# Side-chain replacements in a minibinder against a DUF3016 protein

The target is a DUF3016 domain-containing protein from Alteromonadaceae.

Target sequence: MKTLLAIMTLSALTVGGLAQASAEAEITWHEPENYTDIRAANESRSKFRERTTKQLQEYIVELSESLPEGYKLMMTVRDLDLAGQVWPGSFVGLHSASDVRLIKRIDIPRMTFDYQLLDDQGQTLKQEENVKLKDMSFQDRHNPFFDSEVLRYEKNMLKQWFTDTFGEYQVKDKE

Its binding site combines an exposed strand, a hydrophobic patch and several charged loops. The binder is a miniprotein of 77 residues.

Starting binder sequence: GLEELRRRASRVARRMNARVLSLKRDEDEGSYLVILEDRVEGDPIIIRFYVSRAEDVPEDVRLAILLAAYVRRLEQQ

The binder's third strand pairs with target residues R101 to I103, and its second helix lies against target W87, F91, V92 and L94. All structures are modeled, so every effect on binding is a prediction rather than a measurement. Each candidate is compared with its parent, the best design up to that point. Residues belong to the binder unless identified as the target's.

## E29N, D43E and P44Q

These replacements are predicted to leave complex formation unaffected, and the parent stays. In the binder's loops, N29 avoids a like-charge approach to target E43 but gives up a salt bridge to target K47. D43E loses the bridge to target R105, while Q44 gains a hydrogen bond to target Q139. The gains and losses may cancel.

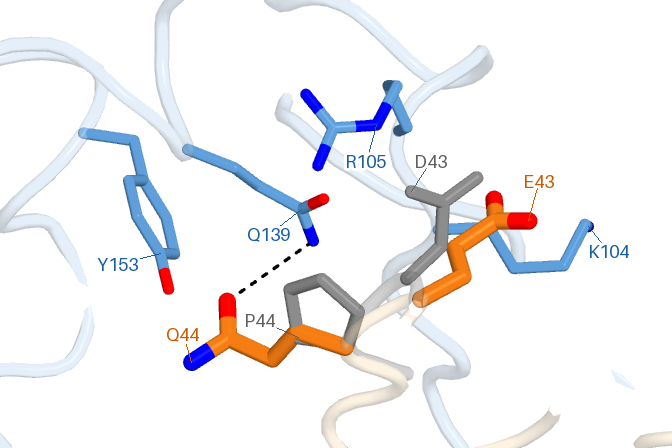
P44Q and D43E near target K104, R105, Q139 and Y153, with old side chains gray, new ones orange and target residues blue. Here and below, any dashes link polar atoms that lie close in one sampled model; the text counts only contacts that most of the models share.

## K24S and L33F

This pair yields an equivalent predicted binder and is not retained. On the second strand, the larger F33 rests against target V150, which leucine only grazed. On the first, S24 gives up only a marginal contact with target S148.

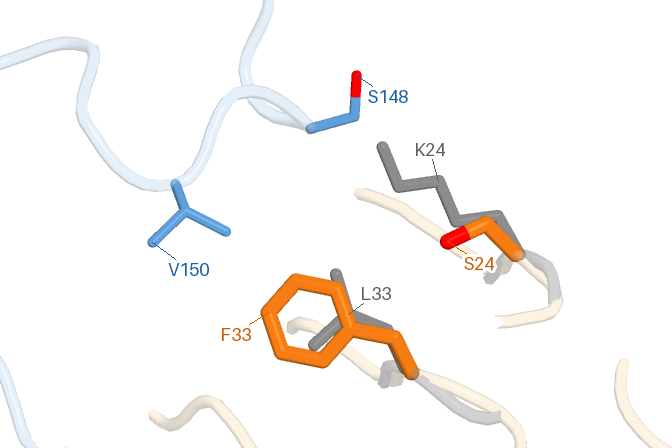
L33F and K24S with target S148 and V150.

## D28E

D28E appears neutral for predicted binding, so the parent stands. Either acid at this loop position forms a salt bridge with target R51, suggesting that the extra methylene adds little.

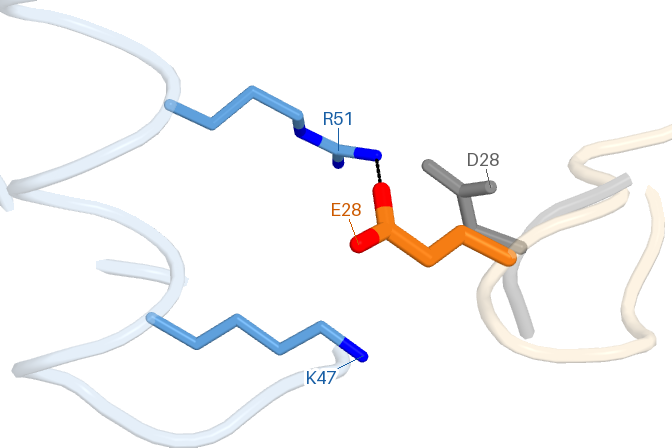
D28E with target K47 and R51.

## Y50L

Relative to the parent, Y50L is predicted to disfavor complex formation and is dropped. The third-strand tyrosine lies against target A41, N42 and S98. Leucine keeps the backbone hydrogen bond to target S98 but packs only against target N42, so reduced coverage may explain the decline.

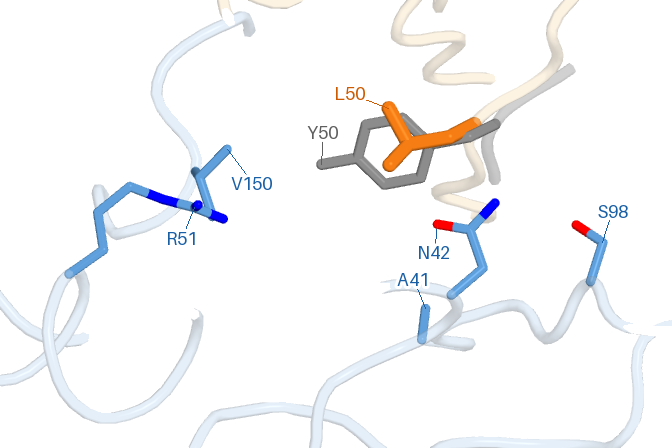
Y50L with target A41, N42, R51, S98 and V150.

## F49M, I65E and A68R

This candidate is a poorer predicted binder and is set aside. On the third strand, M49 still meets target V100 but loses target L94. In the second helix, E65 loses target L102, and R68 loses target W87 and F91. The pose also shifts. Weaker hydrophobic packing is a plausible cause, although no single replacement can be blamed.

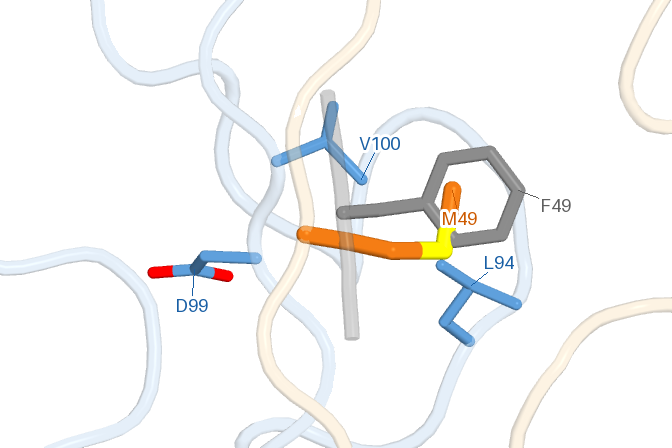
F49M with target L94, D99 and V100.

## L21N, R48E and S52K

These replacements help predicted binding, and all three enter the parent. On the third strand, R48 sat close to the like-charged target R101. E48 keeps the backbone pairing with that residue and forms a salt bridge with target R152, a sensible match for a basic surface. First-strand N21 contacts target F146 instead of target D147, and loop position 52 makes no lasting contact before or after. The charge reversal is an attractive explanation, but it is not tested alone.

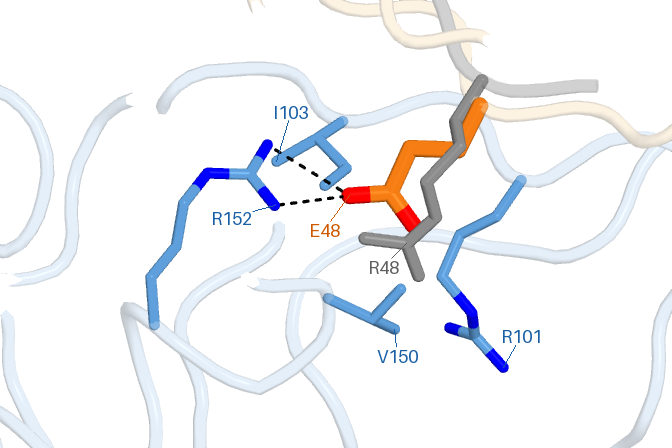
R48E with target R101, I103, V150 and R152.

## K24T and A68K

Modeled complex formation seems unaffected by this pair, and neither replacement is kept. Position 24 only brushes target S148 either way. K68 abandons the alanine's contacts with target W87 and L102, and the pose shifts. New backbone hydrogen bonding between Y50 and target S98 may compensate.

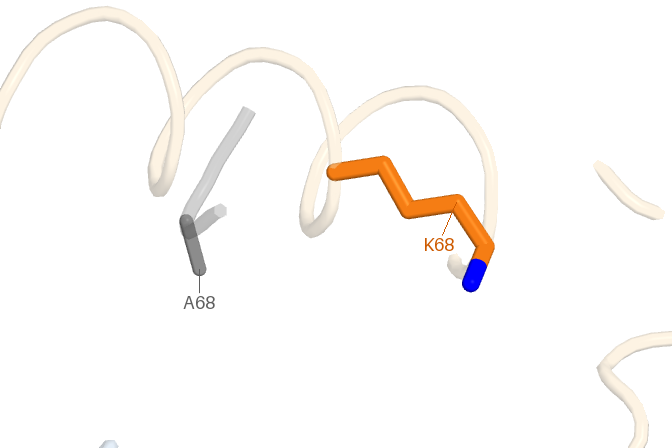
A68K, with the old binder laid onto the new pose and no target residue near enough to draw.

## N21L, E48I and L66R

The candidate is expected to bind about as well as the parent, which stays. I48 loses the salt bridge to target R152, but keeps its backbone pairing and lies against target R101. L21 returns to target D147, and helix position 66 has no stable contact in either form. In this combination the bridge appears dispensable, perhaps offset by packing.

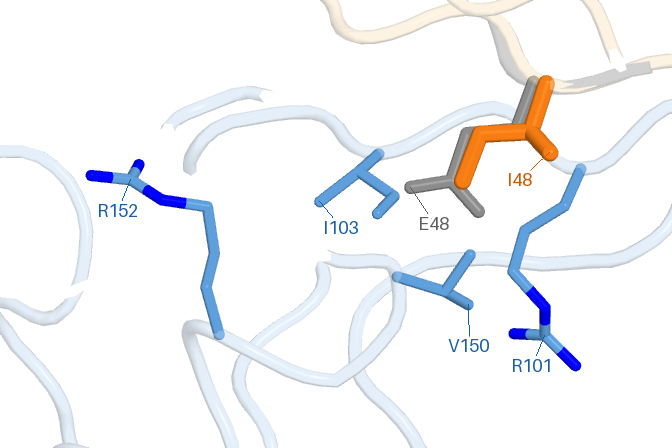
E48I with target R101, I103, V150 and R152.

## E37I

E37I improves predicted binding and is carried forward. Both side chains at this second-strand position only skim target F146, so local contacts do not explain the gain. Elsewhere, E29 switches its salt bridge from target K47 to target R51, and I45 gains contact with target K104.

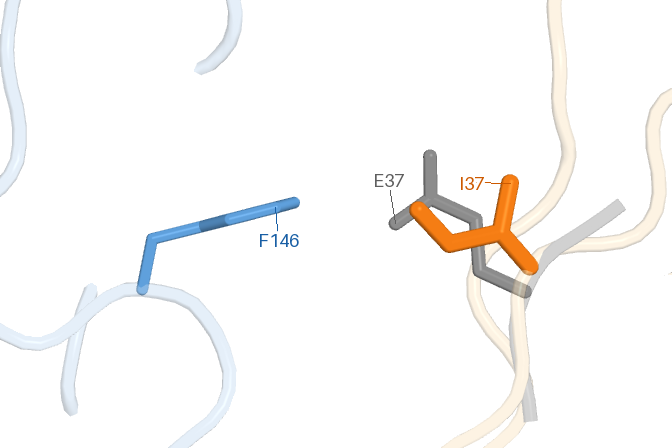
E37I with target F146.

## D43E and E48Q

This pair is predicted to strongly disfavor complex formation and is discarded. D43E breaks the loop's salt bridge to target R105. Q48 keeps the strand pairing but trades its bridge to target R152 for a hydrogen bond, and the pose shifts. Earlier candidates tolerate losing either bridge, so the cost may come from losing both, or from the different parent.

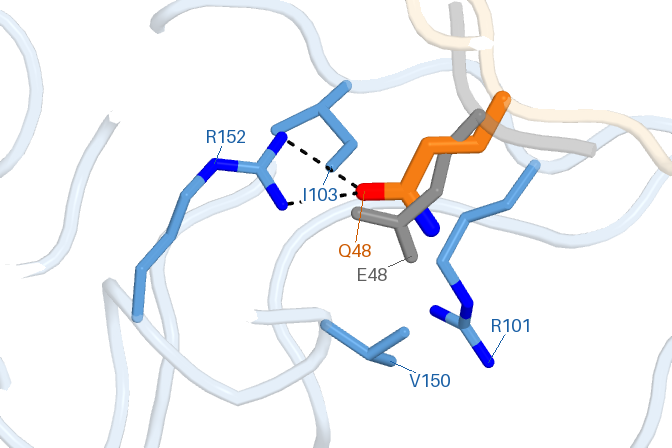
E48Q with target R101, I103, V150 and R152.

## I35W and A64I

These replacements make a far poorer predicted binder, leaving the parent in place. On the second strand, W35 loses the isoleucine's contact with target R152. In the helix, I64 reaches target V92 and L94, where alanine made little contact. The pose shifts, suggesting that added bulk at one or both positions disturbs the fit.

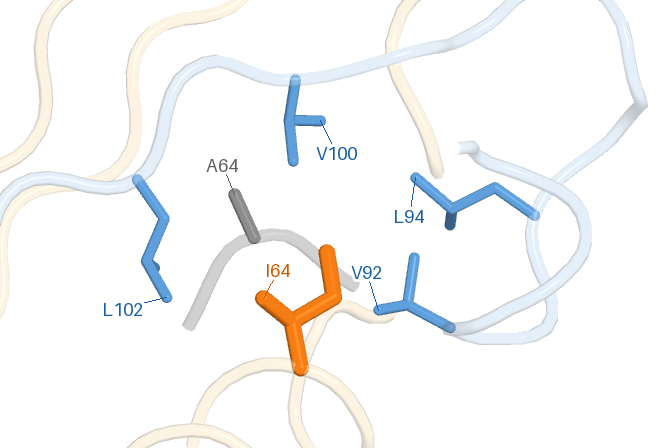
A64I with target V92, L94, V100 and L102, the old binder laid onto the new pose.

## N21L

N21L looks neutral for computed binding and is not adopted. Asparagine makes only glancing contact with target F146 and D147, and leucine only with the latter. This suggests that L21N contributes little to the earlier gain.

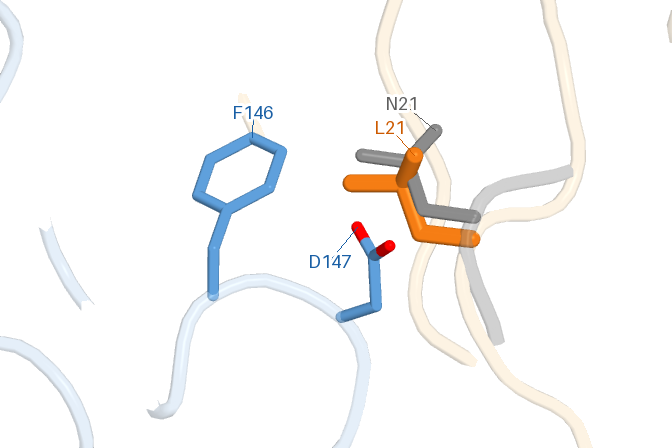
N21L with target F146 and D147.

## Y50V

Y50V leaves predicted complex formation about the same, and tyrosine stays. Valine loses backbone hydrogen bonds to target S96 and S98 but settles against target N42, while K52 picks up a bond to target S96. Given the decline with leucine, valine's preference for strands may matter, although the parents differ.

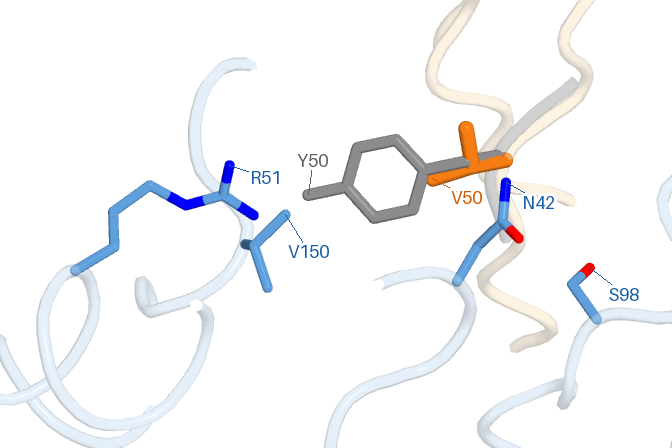
Y50V with target N42, R51, S98 and V150.

## I45V and L66N

This pair sharply hurts predicted binding and is dropped. In the loop before the third strand, the shorter V45 keeps contact with target K104 but no longer reaches target L102. Polar N66 loses a faint contact with target V92. Both reduce hydrophobic surface, but these small contact changes do not fully explain so large a decline.

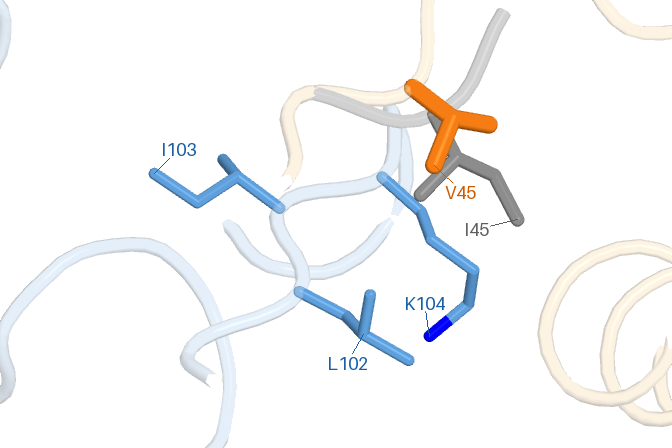
I45V with target L102, I103 and K104.

## I37R and F49K

Together these are predicted to favor complex formation, and the candidate becomes the parent. F49 contacted target V100, whereas K49 lies along target L94, S98 and V100 and hydrogen-bonds to the serine. Lysine's long aliphatic stem and polar tip plausibly suit this mixed surface. R37 makes no persistent contact, though its contribution cannot be separated.

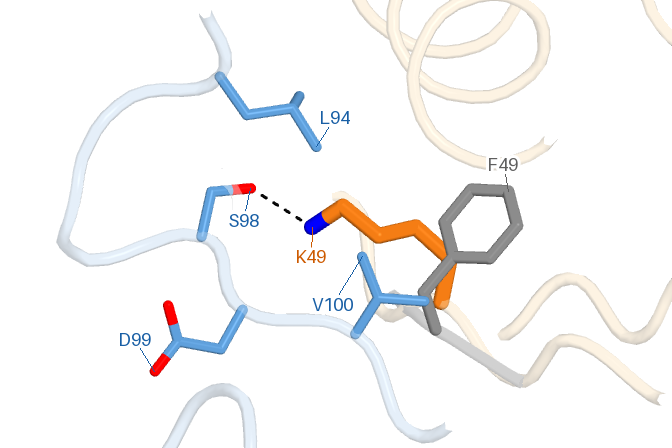
F49K with target L94, S98, D99 and V100.

## S22L, I35W and I46M

This candidate is a much poorer predicted binder and is not retained. First-strand L22 and second-strand W35 both lose contact with target S148, although W35 reaches target F146 and D147. M46 keeps its strand pairing with target I103 and also meets target F146. Both candidates containing W35 fare badly, which casts suspicion on its bulk without isolating it.

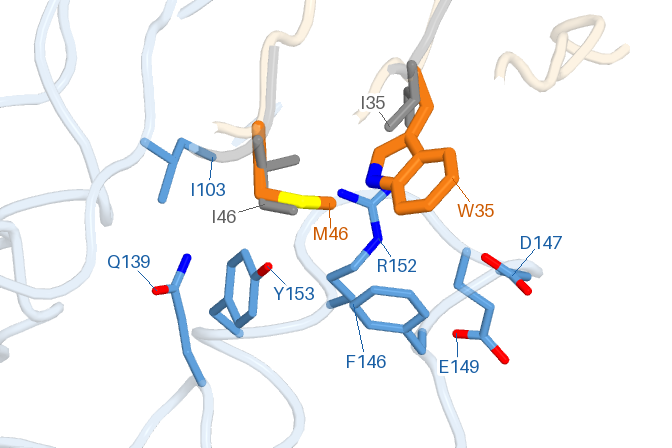
I46M and I35W with target residues including I103, F146, D147 and R152.

## The design with L21N, E37R, R48E, F49K and S52K

The best design of the series carries these five replacements and is predicted to bind far better than the starting binder, with a confidently modeled interface.

Final binder sequence: GLEELRRRASRVARRMNARVNSLKRDEDEGSYLVILRDRVEGDPIIIEKYVKRAEDVPEDVRLAILLAAYVRRLEQQ

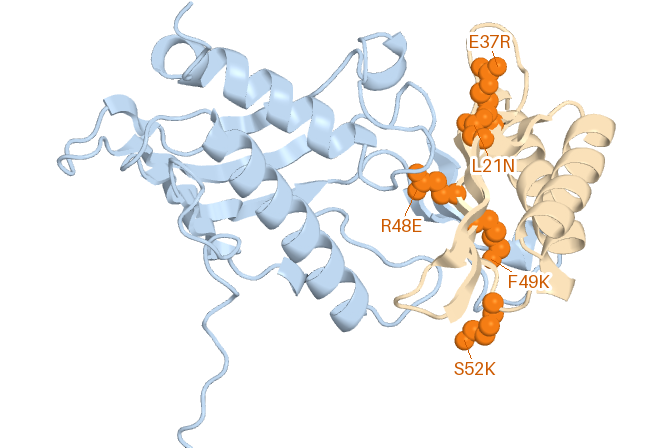
The whole final complex, with the target pale blue, the binder pale orange and side chains that differ from the start as orange spheres.

## What the predictions favor

The predictions favor a binder strand whose positions 46 and 48 pair with the backbone of target I103 and R101, with isoleucines at 45 and 47 covering target L102. Glutamate at 48 complements target R152, although isoleucine is tolerated in one combination. Position 49 appears to suit a long side chain with a polar tip, and position 50 accepts tyrosine or valine.

Along the helix, nonpolar L63, A64, L66, L67 and V71, together with Y70, cover the target's hydrophobic patch around W87, F91, V92 and L94. At the edges, acidic D26, E29 and E75 pair with target R51, K47 and K104, respectively. Most of these roles rest on modeled contacts rather than individual replacements.

The predictions disfavor leucine at 50. With less certainty, because the replacements come in groups, they also argue against arginine at 48, tryptophan at 35, losing the salt bridges at 43 and 48 together, shortening 45 while making 66 polar, and charging both 65 and 68.